Scientist: The target is a DUF2500 family protein from Lachnospiraceae: MTICYIYVSFIISKIKKKEGKIMKLTMNANYLNRESKPGIKDPNKINYTVLFMQGTDTVTLYTTEQVFNNLEIVPPMTECKVSLDYNSQYRSLRLMDVQPIKK

The starting design is a 93-residue minibinder: SVRDALKDIAHSLDEIIDRVDNGELDEEIAKDLMMELLQALMEGLQQVGSGSKADELIQKISEAIQELKKNGPTDVLEQLEDVVESVKDFLDN

The two are predicted to dock like this:
Amino acid sequence: MTICYIYVSFIISKIKKKEGKIMKLTMNANYLNRESKPGIKDPNKINYTVLFMQGTDTVTLYTTEQVFNNLEIVPPMTECKVSLDYNSQYRSLRLMDVQPIKK
Amino acid sequence: SVRDALKDIAHSLDEIIDRVDNGELDEEIAKDLMMELLQALMEGLQQVGSGSKADELIQKISEAIQELKKNGPTDVLEQLEDVVESVKDFLDN
């Protein structure tokens, strides 16, 4: 079946486009929680996530080990200035910095 | 060949799983790509397989499609990785 093969080639070509454009974004949000989990494919690669809240809305963001560790001393519900990298091609967000806001 | 296409589909699905697992790919985009690749896997397996192993693998992929529709990409990554490995094993035998 030639249609299956042509369709597959089209899908693969869409996946192989790897260039992304990074936009720098910021927001204020309340820090709630953080988690770390070993990767599914590579257990030695740890994935770090942080949960934030704005009003009743929540978002989970992937981050680096350094940002994850810096949050150890931050109490839950602390308002923070949150710095993000947005990859517009993959529409993905990555947490790059967290600065607690002093009141 | 269909076998070569199946290998390419499995590899692409494996890459998407990794990008979702690492937070490098949006879930809505991932879900669309995963659905397309899983459908293509089933179609390709129907063309090359006429045995019980191919039928079992097709059923496994059908179940993964249903779970992906119900729960989304991040909840089914382990199930999808199992599909990828099962396809690779089928193609090696």

Where does it sit?

Colleague: Its first and fourth helices meet the target's Ile40–Lys41 loop, the loop after its first helix runs along target Tyr90, Arg91 and Ser92, and its first two helices touch a target helix bearing Tyr5 and Ile15. Nothing here is measured in a lab; both the structures and the effects of mutations are computed predictions.

Scientist: What happens with p.Glu15Leu, p.Gly23Val and p.Ile29Glu in the binder?

Colleague: Glu15 has no stable contact, loop residue Gly23 grazes target Tyr62, Ser92 and Leu93, and Ile29 rests on target Tyr90 and Arg91. The mutant is expected to hurt, so the starting design remains the parent. It cannot be placed reliably on the target. Crowding the loop or charging a hydrophobic contact could be responsible.

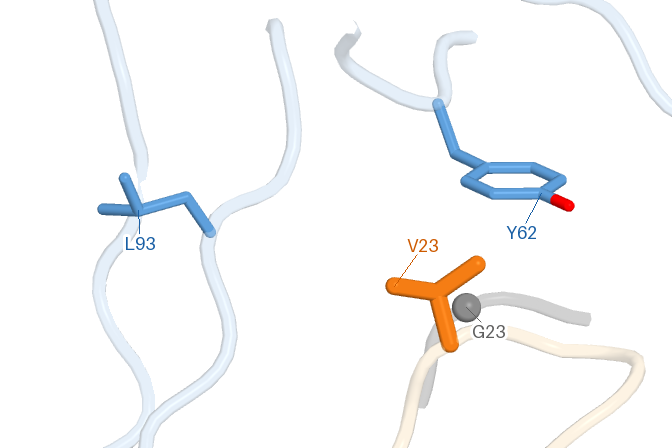
Binder p.Gly23Val near target Tyr62 and Leu93, with the old residue gray, the new orange and the target's residues blue. Only one of the repeated predictions is pictured each time, with dashes for its possible hydrogen bonds; the description keeps to bonds found in a majority of the models.

Scientist: And p.Ser1Asn, p.Asp18Pro and p.Glu81Asp?

Colleague: Ser1 has no steady partner, while Asp18 and Glu81 lie against target Lys41. Predicted binding is about the same, and the parent stays. Asp81 adds a salt bridge to that lysine and touches target Ile40, perhaps offsetting the cost of proline in a helix.

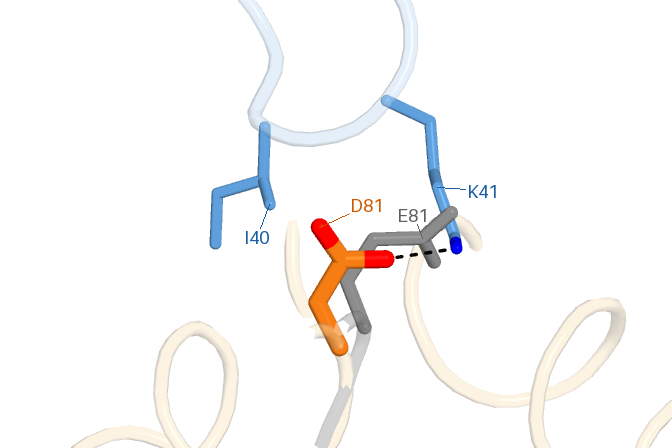
Binder p.Glu81Asp with target Ile40 and Lys41.

Scientist: What about p.Leu25Ile alone?

Colleague: Leu25, in the loop, leans on target Tyr90. The mutation is predicted to strengthen binding and is carried forward. Ile25 keeps that contact, while binder Glu36 gains a salt bridge to target Lys14 and binder Leu37 reaches target Ile15. Branching closer to the backbone may subtly reseat the binder.

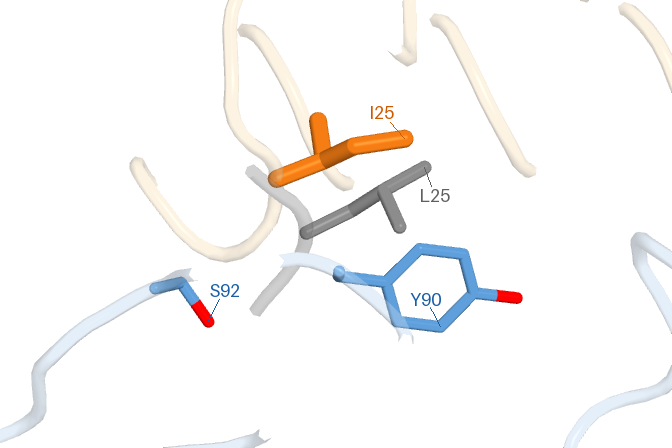
Binder p.Leu25Ile beside target Tyr90 and Ser92.

Scientist: How do p.Arg19Pro, p.Leu37Phe and p.Glu81Gln fare?

Colleague: Arg19 touches target Tyr90, Leu37 target Ile11 and Ile15, and Glu81 target Lys41. This mutant is expected to hurt badly and is dropped. No dependable arrangement emerges. Proline may disrupt the first helix, or phenylalanine may crowd the target helix, but their effects cannot be separated.

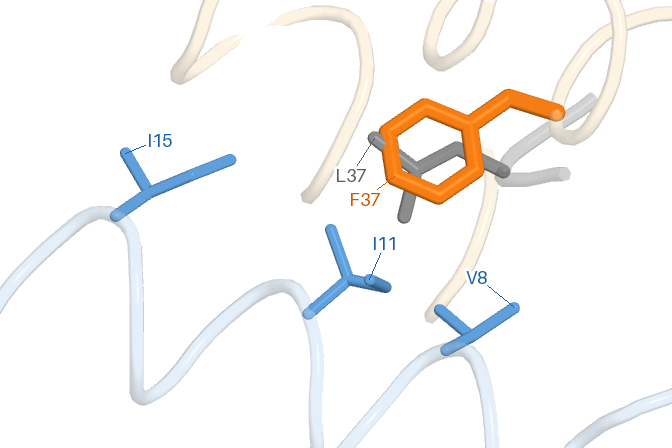
Binder p.Leu37Phe with target Val8, Ile11 and Ile15.

Scientist: And p.Asp26His, p.Glu36Val and p.Leu37Ile?

Colleague: Asp26 bonds backbone to backbone with target Tyr90 and lies against target Arg91. Glu36 pairs with target Lys14, and Leu37 covers target Ile11 and Ile15. The set is predicted to weaken binding, so the parent stands. His26 preserves the loop contacts, but Val36 and Ile37 touch only target Ile11. Thinner coverage of target Ile15, which binder Leu33 also leaves, may contribute.

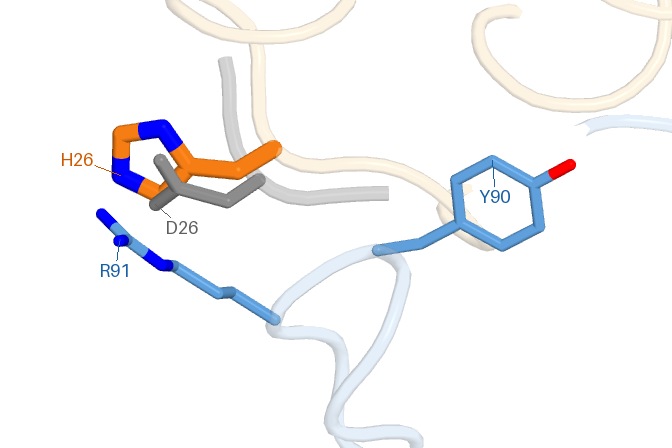
Binder p.Asp26His beside target Tyr90 and Arg91.

Scientist: What of p.Ile9Thr, p.Glu15Gly and p.Glu36Ser?

Colleague: Ile9 sits on target Val8, Glu15 brushes target Ile15, and Glu36 has its bridge to target Lys14. Little change is expected, and the parent is kept. Thr9 only skims the target, while Gly15 and Ser36 make no lasting contact. The bridge seems dispensable, though the contacts don't explain why the lost packing is tolerated.

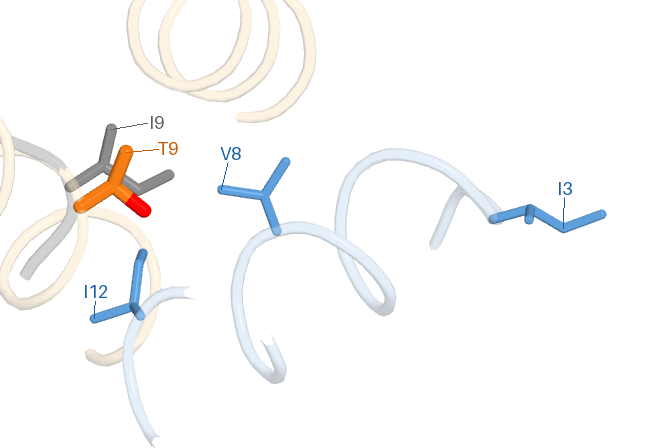
Binder p.Ile9Thr with target Ile3, Val8 and Ile12.

Scientist: What about p.Ala5Leu, p.Glu24Asp and p.Asp26Asn?

Colleague: Ala5 touches target Val8. Glu24 has a backbone hydrogen bond to target Ser92 and a salt bridge to target Arg94, and Asp26 holds target Tyr90 and Arg91. The mutant is predicted to strengthen binding greatly and becomes the parent. Leu5 spreads across target Ile3, Tyr5 and Val8, the loop contacts persist, and binder Glu36 trades target Lys14 for Tyr7. More hydrophobic burial and a shorter acid at position 24 may both contribute.

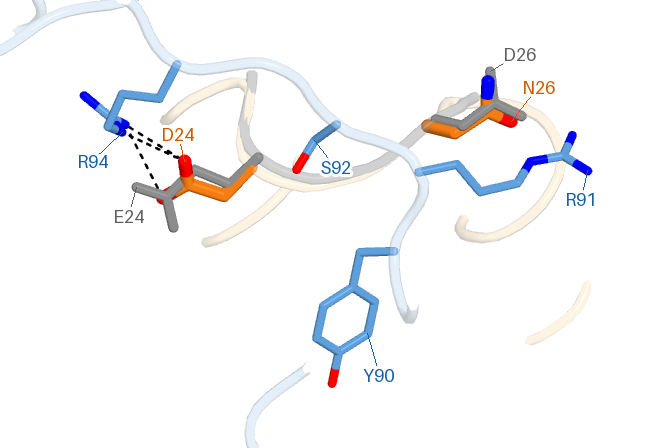
Binder p.Glu24Asp and p.Asp26Asn with target Tyr90, Arg91, Ser92 and Arg94.

Scientist: And p.Asp8Glu?

Colleague: Asp8, in the first helix, touches target Ile12 and pairs with target Lys16. The mutation is expected to be neutral and is not adopted. Glu8 loses the salt bridge and scarcely reaches the isoleucine, suggesting that these contacts add little.

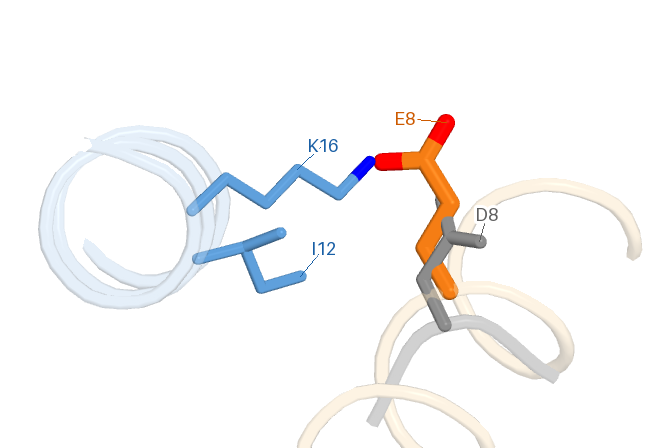
Binder p.Asp8Glu near target Ile12 and Lys16.

Scientist: How about p.Ser12Glu, p.Ile17Ala and p.Thr74Gln?

Colleague: Ser12 lies against target Ile15; the others have no regular partner. Predicted binding hardly moves, so the parent remains. Glu12 and Gln74 make only glancing contacts, and Ala17 meets target Lys41. Binder Asp21 gains a bond to the backbone of target Asp42, possibly balancing reduced packing on target Ile15.

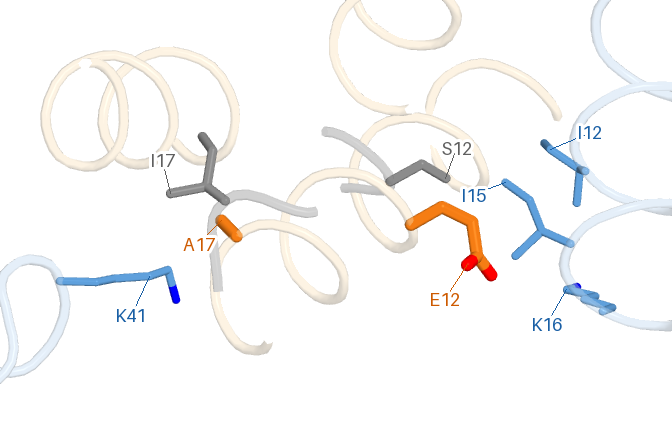
Binder p.Ser12Glu and p.Ile17Ala with target Ile12, Ile15, Lys16 and Lys41.

Scientist: What does p.Leu77Tyr do?

Colleague: Leu77, in the fourth helix, rests on target Ile40. The mutation is expected to hurt and is discarded. Tyr77 adds hydrogen bonds to the backbone of target Ile40 and Lys41, while binder Glu78 loses its contact with that isoleucine. The larger ring may disturb the fit more than its bonds repay.

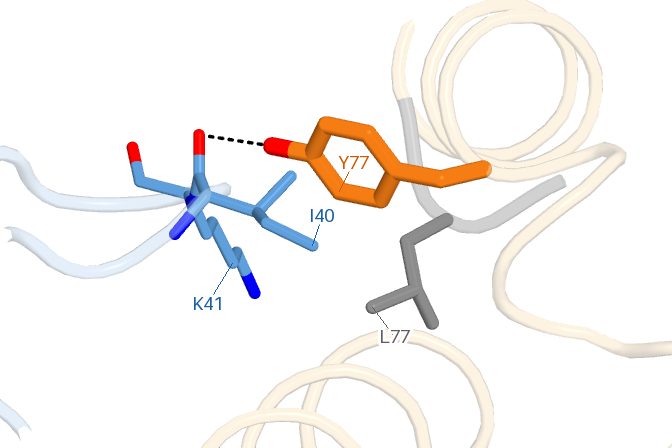
Binder p.Leu77Tyr beside target Ile40 and Lys41.

Scientist: And p.Leu5Ala, p.Gly23Lys and p.Glu81Asp?

Colleague: Leu5 spans target Ile3, Tyr5 and Val8, Gly23 skims target Tyr62, Ser92 and Leu93, and Glu81 touches target Lys41. Together they are predicted to weaken binding, leaving the parent in place. Ala5 no longer reaches target Ile3, Lys23 presses on target Tyr62, and Asp81 keeps its lysine contact. Lost burial or the loss of a flexible loop glycine could explain it.

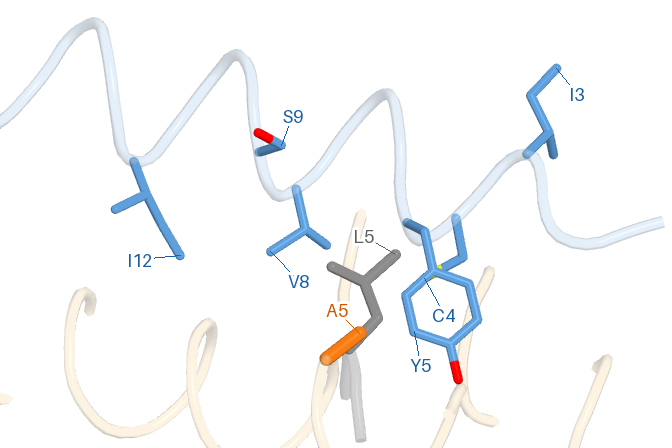
Binder p.Leu5Ala with target residues including Ile3, Tyr5 and Val8.

Scientist: What about p.Asn26Thr, p.Glu43Leu and p.Glu78Phe?

Colleague: Asn26 holds target Tyr90 and Arg91, Glu43 grazes target Met1 and Ile3, and Glu78 lies on target Ile40. The mutant is expected to hurt and is set aside. Thr26 and Phe78 keep the same partners, and Leu43 just brushes target Cys4. The contacts offer no clear cause, although removing acids may be unfavorable against this positively charged target.

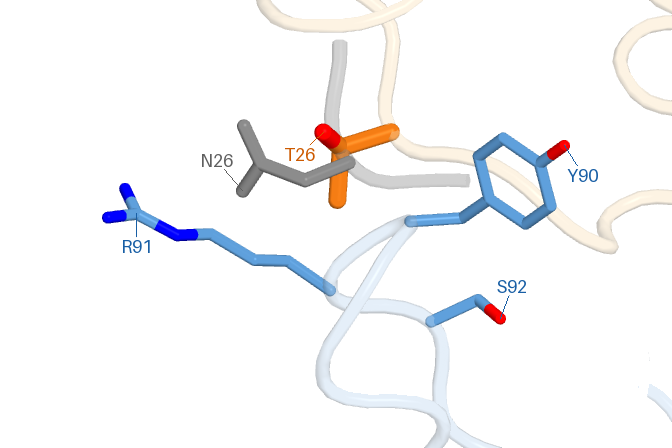
Binder p.Asn26Thr with target Tyr90, Arg91 and Ser92.

Scientist: And p.Ile25Ala, p.Glu36His and p.Glu81Asp?

Colleague: Ile25 touches target Tyr90, and Glu81 target Lys41. Glu36 lies on target Tyr7 and Ile11, hydrogen bonding to the tyrosine. This combination is expected to help and becomes the parent. Ala25 and His36 keep their packing partners, Asp81 forms a salt bridge with target Lys41, and binder Asp21 bonds to the backbone of target Asp42. A closer grip on that target loop is plausible, but no single mutation can take the credit.

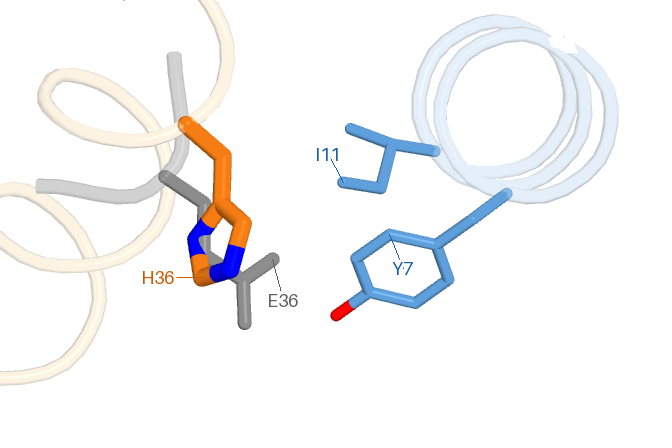
Binder p.Glu36His beside target Tyr7 and Ile11.

Scientist: How do p.Asp14Met, p.Ile16Arg and p.Ile29Phe compare?

Colleague: Asp14 pairs with target Lys41, Ile16 covers target Ile15, and Ile29 sits on target Tyr90 and Arg91. They are predicted to weaken binding sharply and are not kept. Met14 cannot form the salt bridge, Arg16 turns to target Tyr90, and Phe29 retains only target Arg91. Disturbing several parts of the interface at once probably accounts for the size.

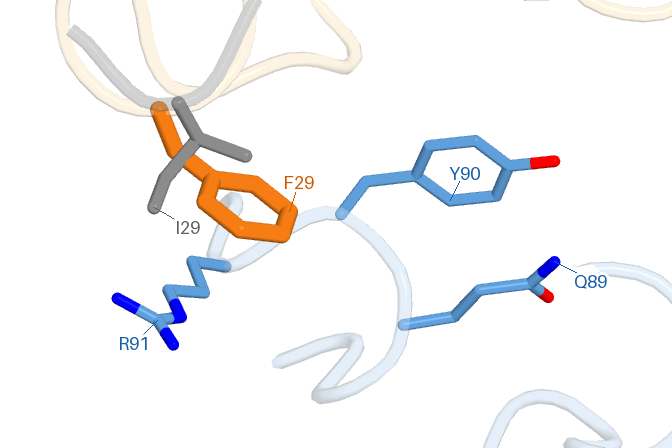
Binder p.Ile29Phe with target Gln89, Tyr90 and Arg91.

Scientist: What about p.Ser12Glu by itself?

Colleague: Ser12 still lies against target Ile15. The mutation is expected to hurt, so serine stays. Glu12 gains a salt bridge to target Lys16, but binder positions 12, 15 and 16 all lose their packing on target Ile15. That packing may matter more, and the earlier neutral mutant containing Glu12 may have compensated elsewhere.

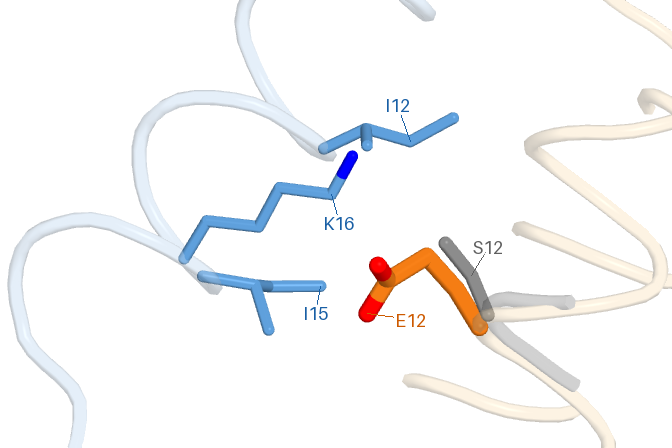
Binder p.Ser12Glu near target Ile12, Ile15 and Lys16.

Scientist: And p.Glu43Ile?

Colleague: Glu43, in the second helix, only grazes target Met1. The mutation is predicted to weaken binding substantially and is rejected. Ile43 settles on target Met1 and Ile3, while binder Asp21 loses its bond to target Asp42. The new packing might tilt the binder, or the lost charge might matter; the contacts hardly explain so large an effect.

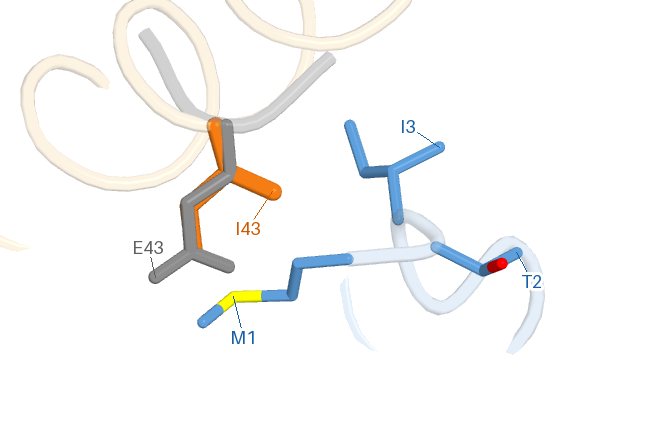
Binder p.Glu43Ile with target Met1, Thr2 and Ile3.

Scientist: What does p.Ala40Glu do?

Colleague: Ala40, on the same helix, sits against target Val8. This is expected to hurt, and alanine is retained. Glu40 bonds to the backbone of target Cys4, but binder His36 leaves target Ile11 and binder Asp8 loses its contacts. A long, charged side chain probably fits poorly against this hydrophobic face.

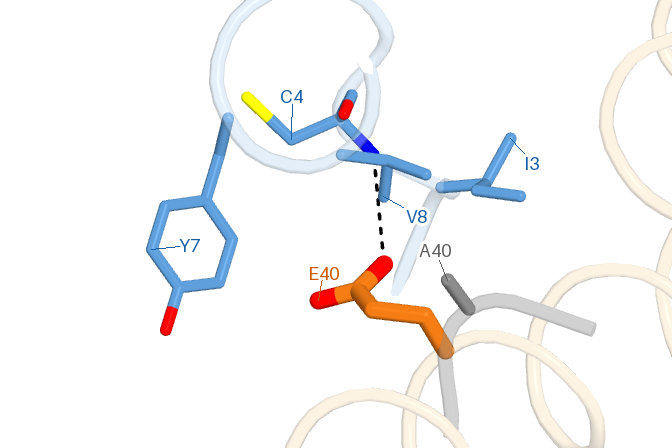
Binder p.Ala40Glu with target Ile3, Cys4, Tyr7 and Val8.

Scientist: And p.Asp21Val, p.Asn22Tyr and p.Asp24Gln?

Colleague: Asp21 hydrogen bonds to the backbone of target Ile40, Lys41 and Asp42. Asn22 contacts target Lys45 and Arg94, and Asp24 holds target Ser92 and Arg94. The mutant is predicted to weaken binding and is not retained. Val21 loses those side-chain bonds, Tyr22 shifts to target Lys45 and Asn47, and Gln24 replaces a salt bridge with a hydrogen bond. Losing the carboxylates is a likely cause.

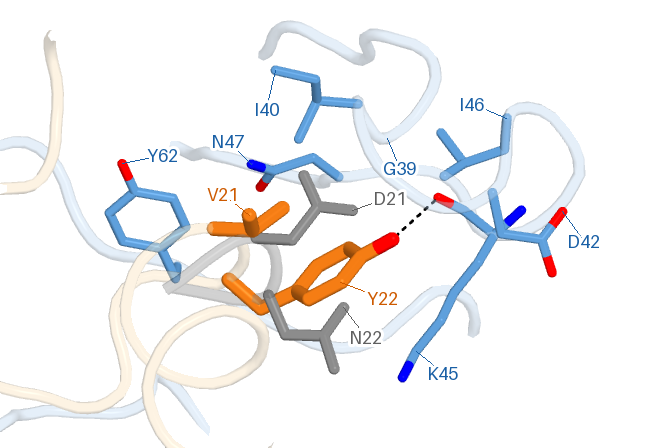
Binder p.Asp21Val and p.Asn22Tyr with target residues including Ile40, Asp42, Lys45 and Asn47.

Scientist: What about p.Asp24Glu?

Colleague: Asp24 has its backbone bond to target Ser92 and its salt bridge to target Arg94. The reversion is expected to hurt, so aspartate stays. Glu24 keeps both interactions and adds packing on the arginine. Contacts don't explain the loss, though the shorter acid may pay less to be held still.

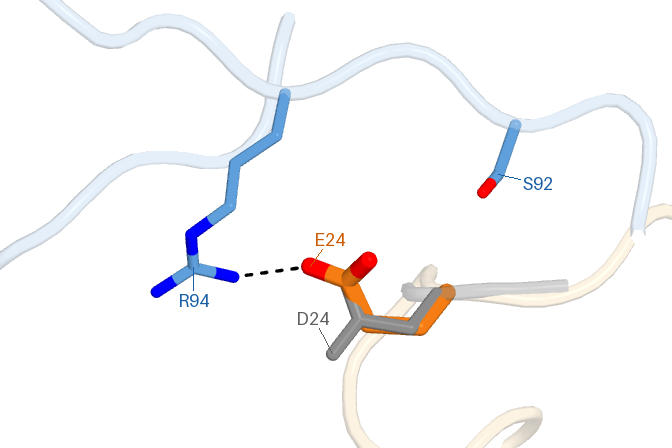
Binder p.Asp24Glu beside target Ser92 and Arg94.

Scientist: Which design comes out best overall?

Colleague: It is the current parent: SVRDLLKDIAHSLDEIIDRVDNGDANEEIAKDLMMHLLQALMEGLQQVGSGSKADELIQKISEAIQELKKNGPTDVLEQLDDVVESVKDFLDN

Relative to the start it carries p.Ala5Leu, p.Glu24Asp, p.Leu25Ala, p.Asp26Asn, p.Glu36His and p.Glu81Asp. Together these are predicted to strengthen binding greatly, with a confidently modelled interface.

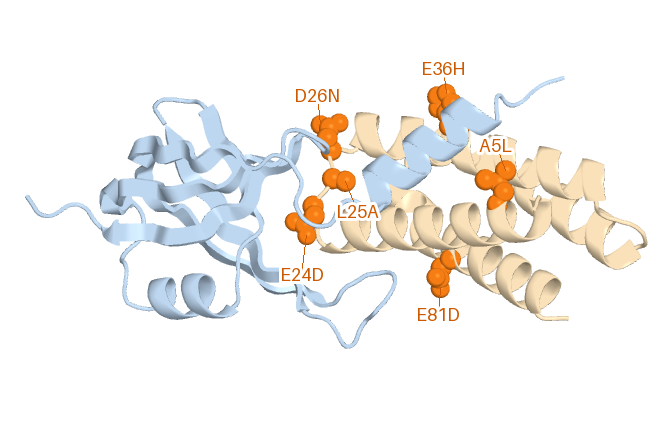
The final complex, with the target pale blue, the binder pale orange and side chains that differ from the start as orange spheres.

Scientist: So what does this target want from a binder?

Colleague: The predictions favor short acids facing its basic loops: binder Asp14, Asp18 and Asp81 around target Lys41, binder Asp21 against that loop's backbone, and binder Asp24 at target Arg94. Binder position 26 pairs with target Tyr90 through its backbone, flanked by nonpolar residues at 25 and 29. Along the target helix, they favor hydrophobic binder residues such as Leu5, Ile16 and Leu37, with small ones at 12 and 40. Binder Leu77 is preferred to tyrosine, and Glu43 to isoleucine.

They disfavor glutamate at binder positions 12, 24 and 40 and, less certainly because other mutations came along, replacing binder Gly23 or putting proline at 19. An added hydrogen bond or salt bridge is no assurance of better predicted binding, especially when existing packing is lost.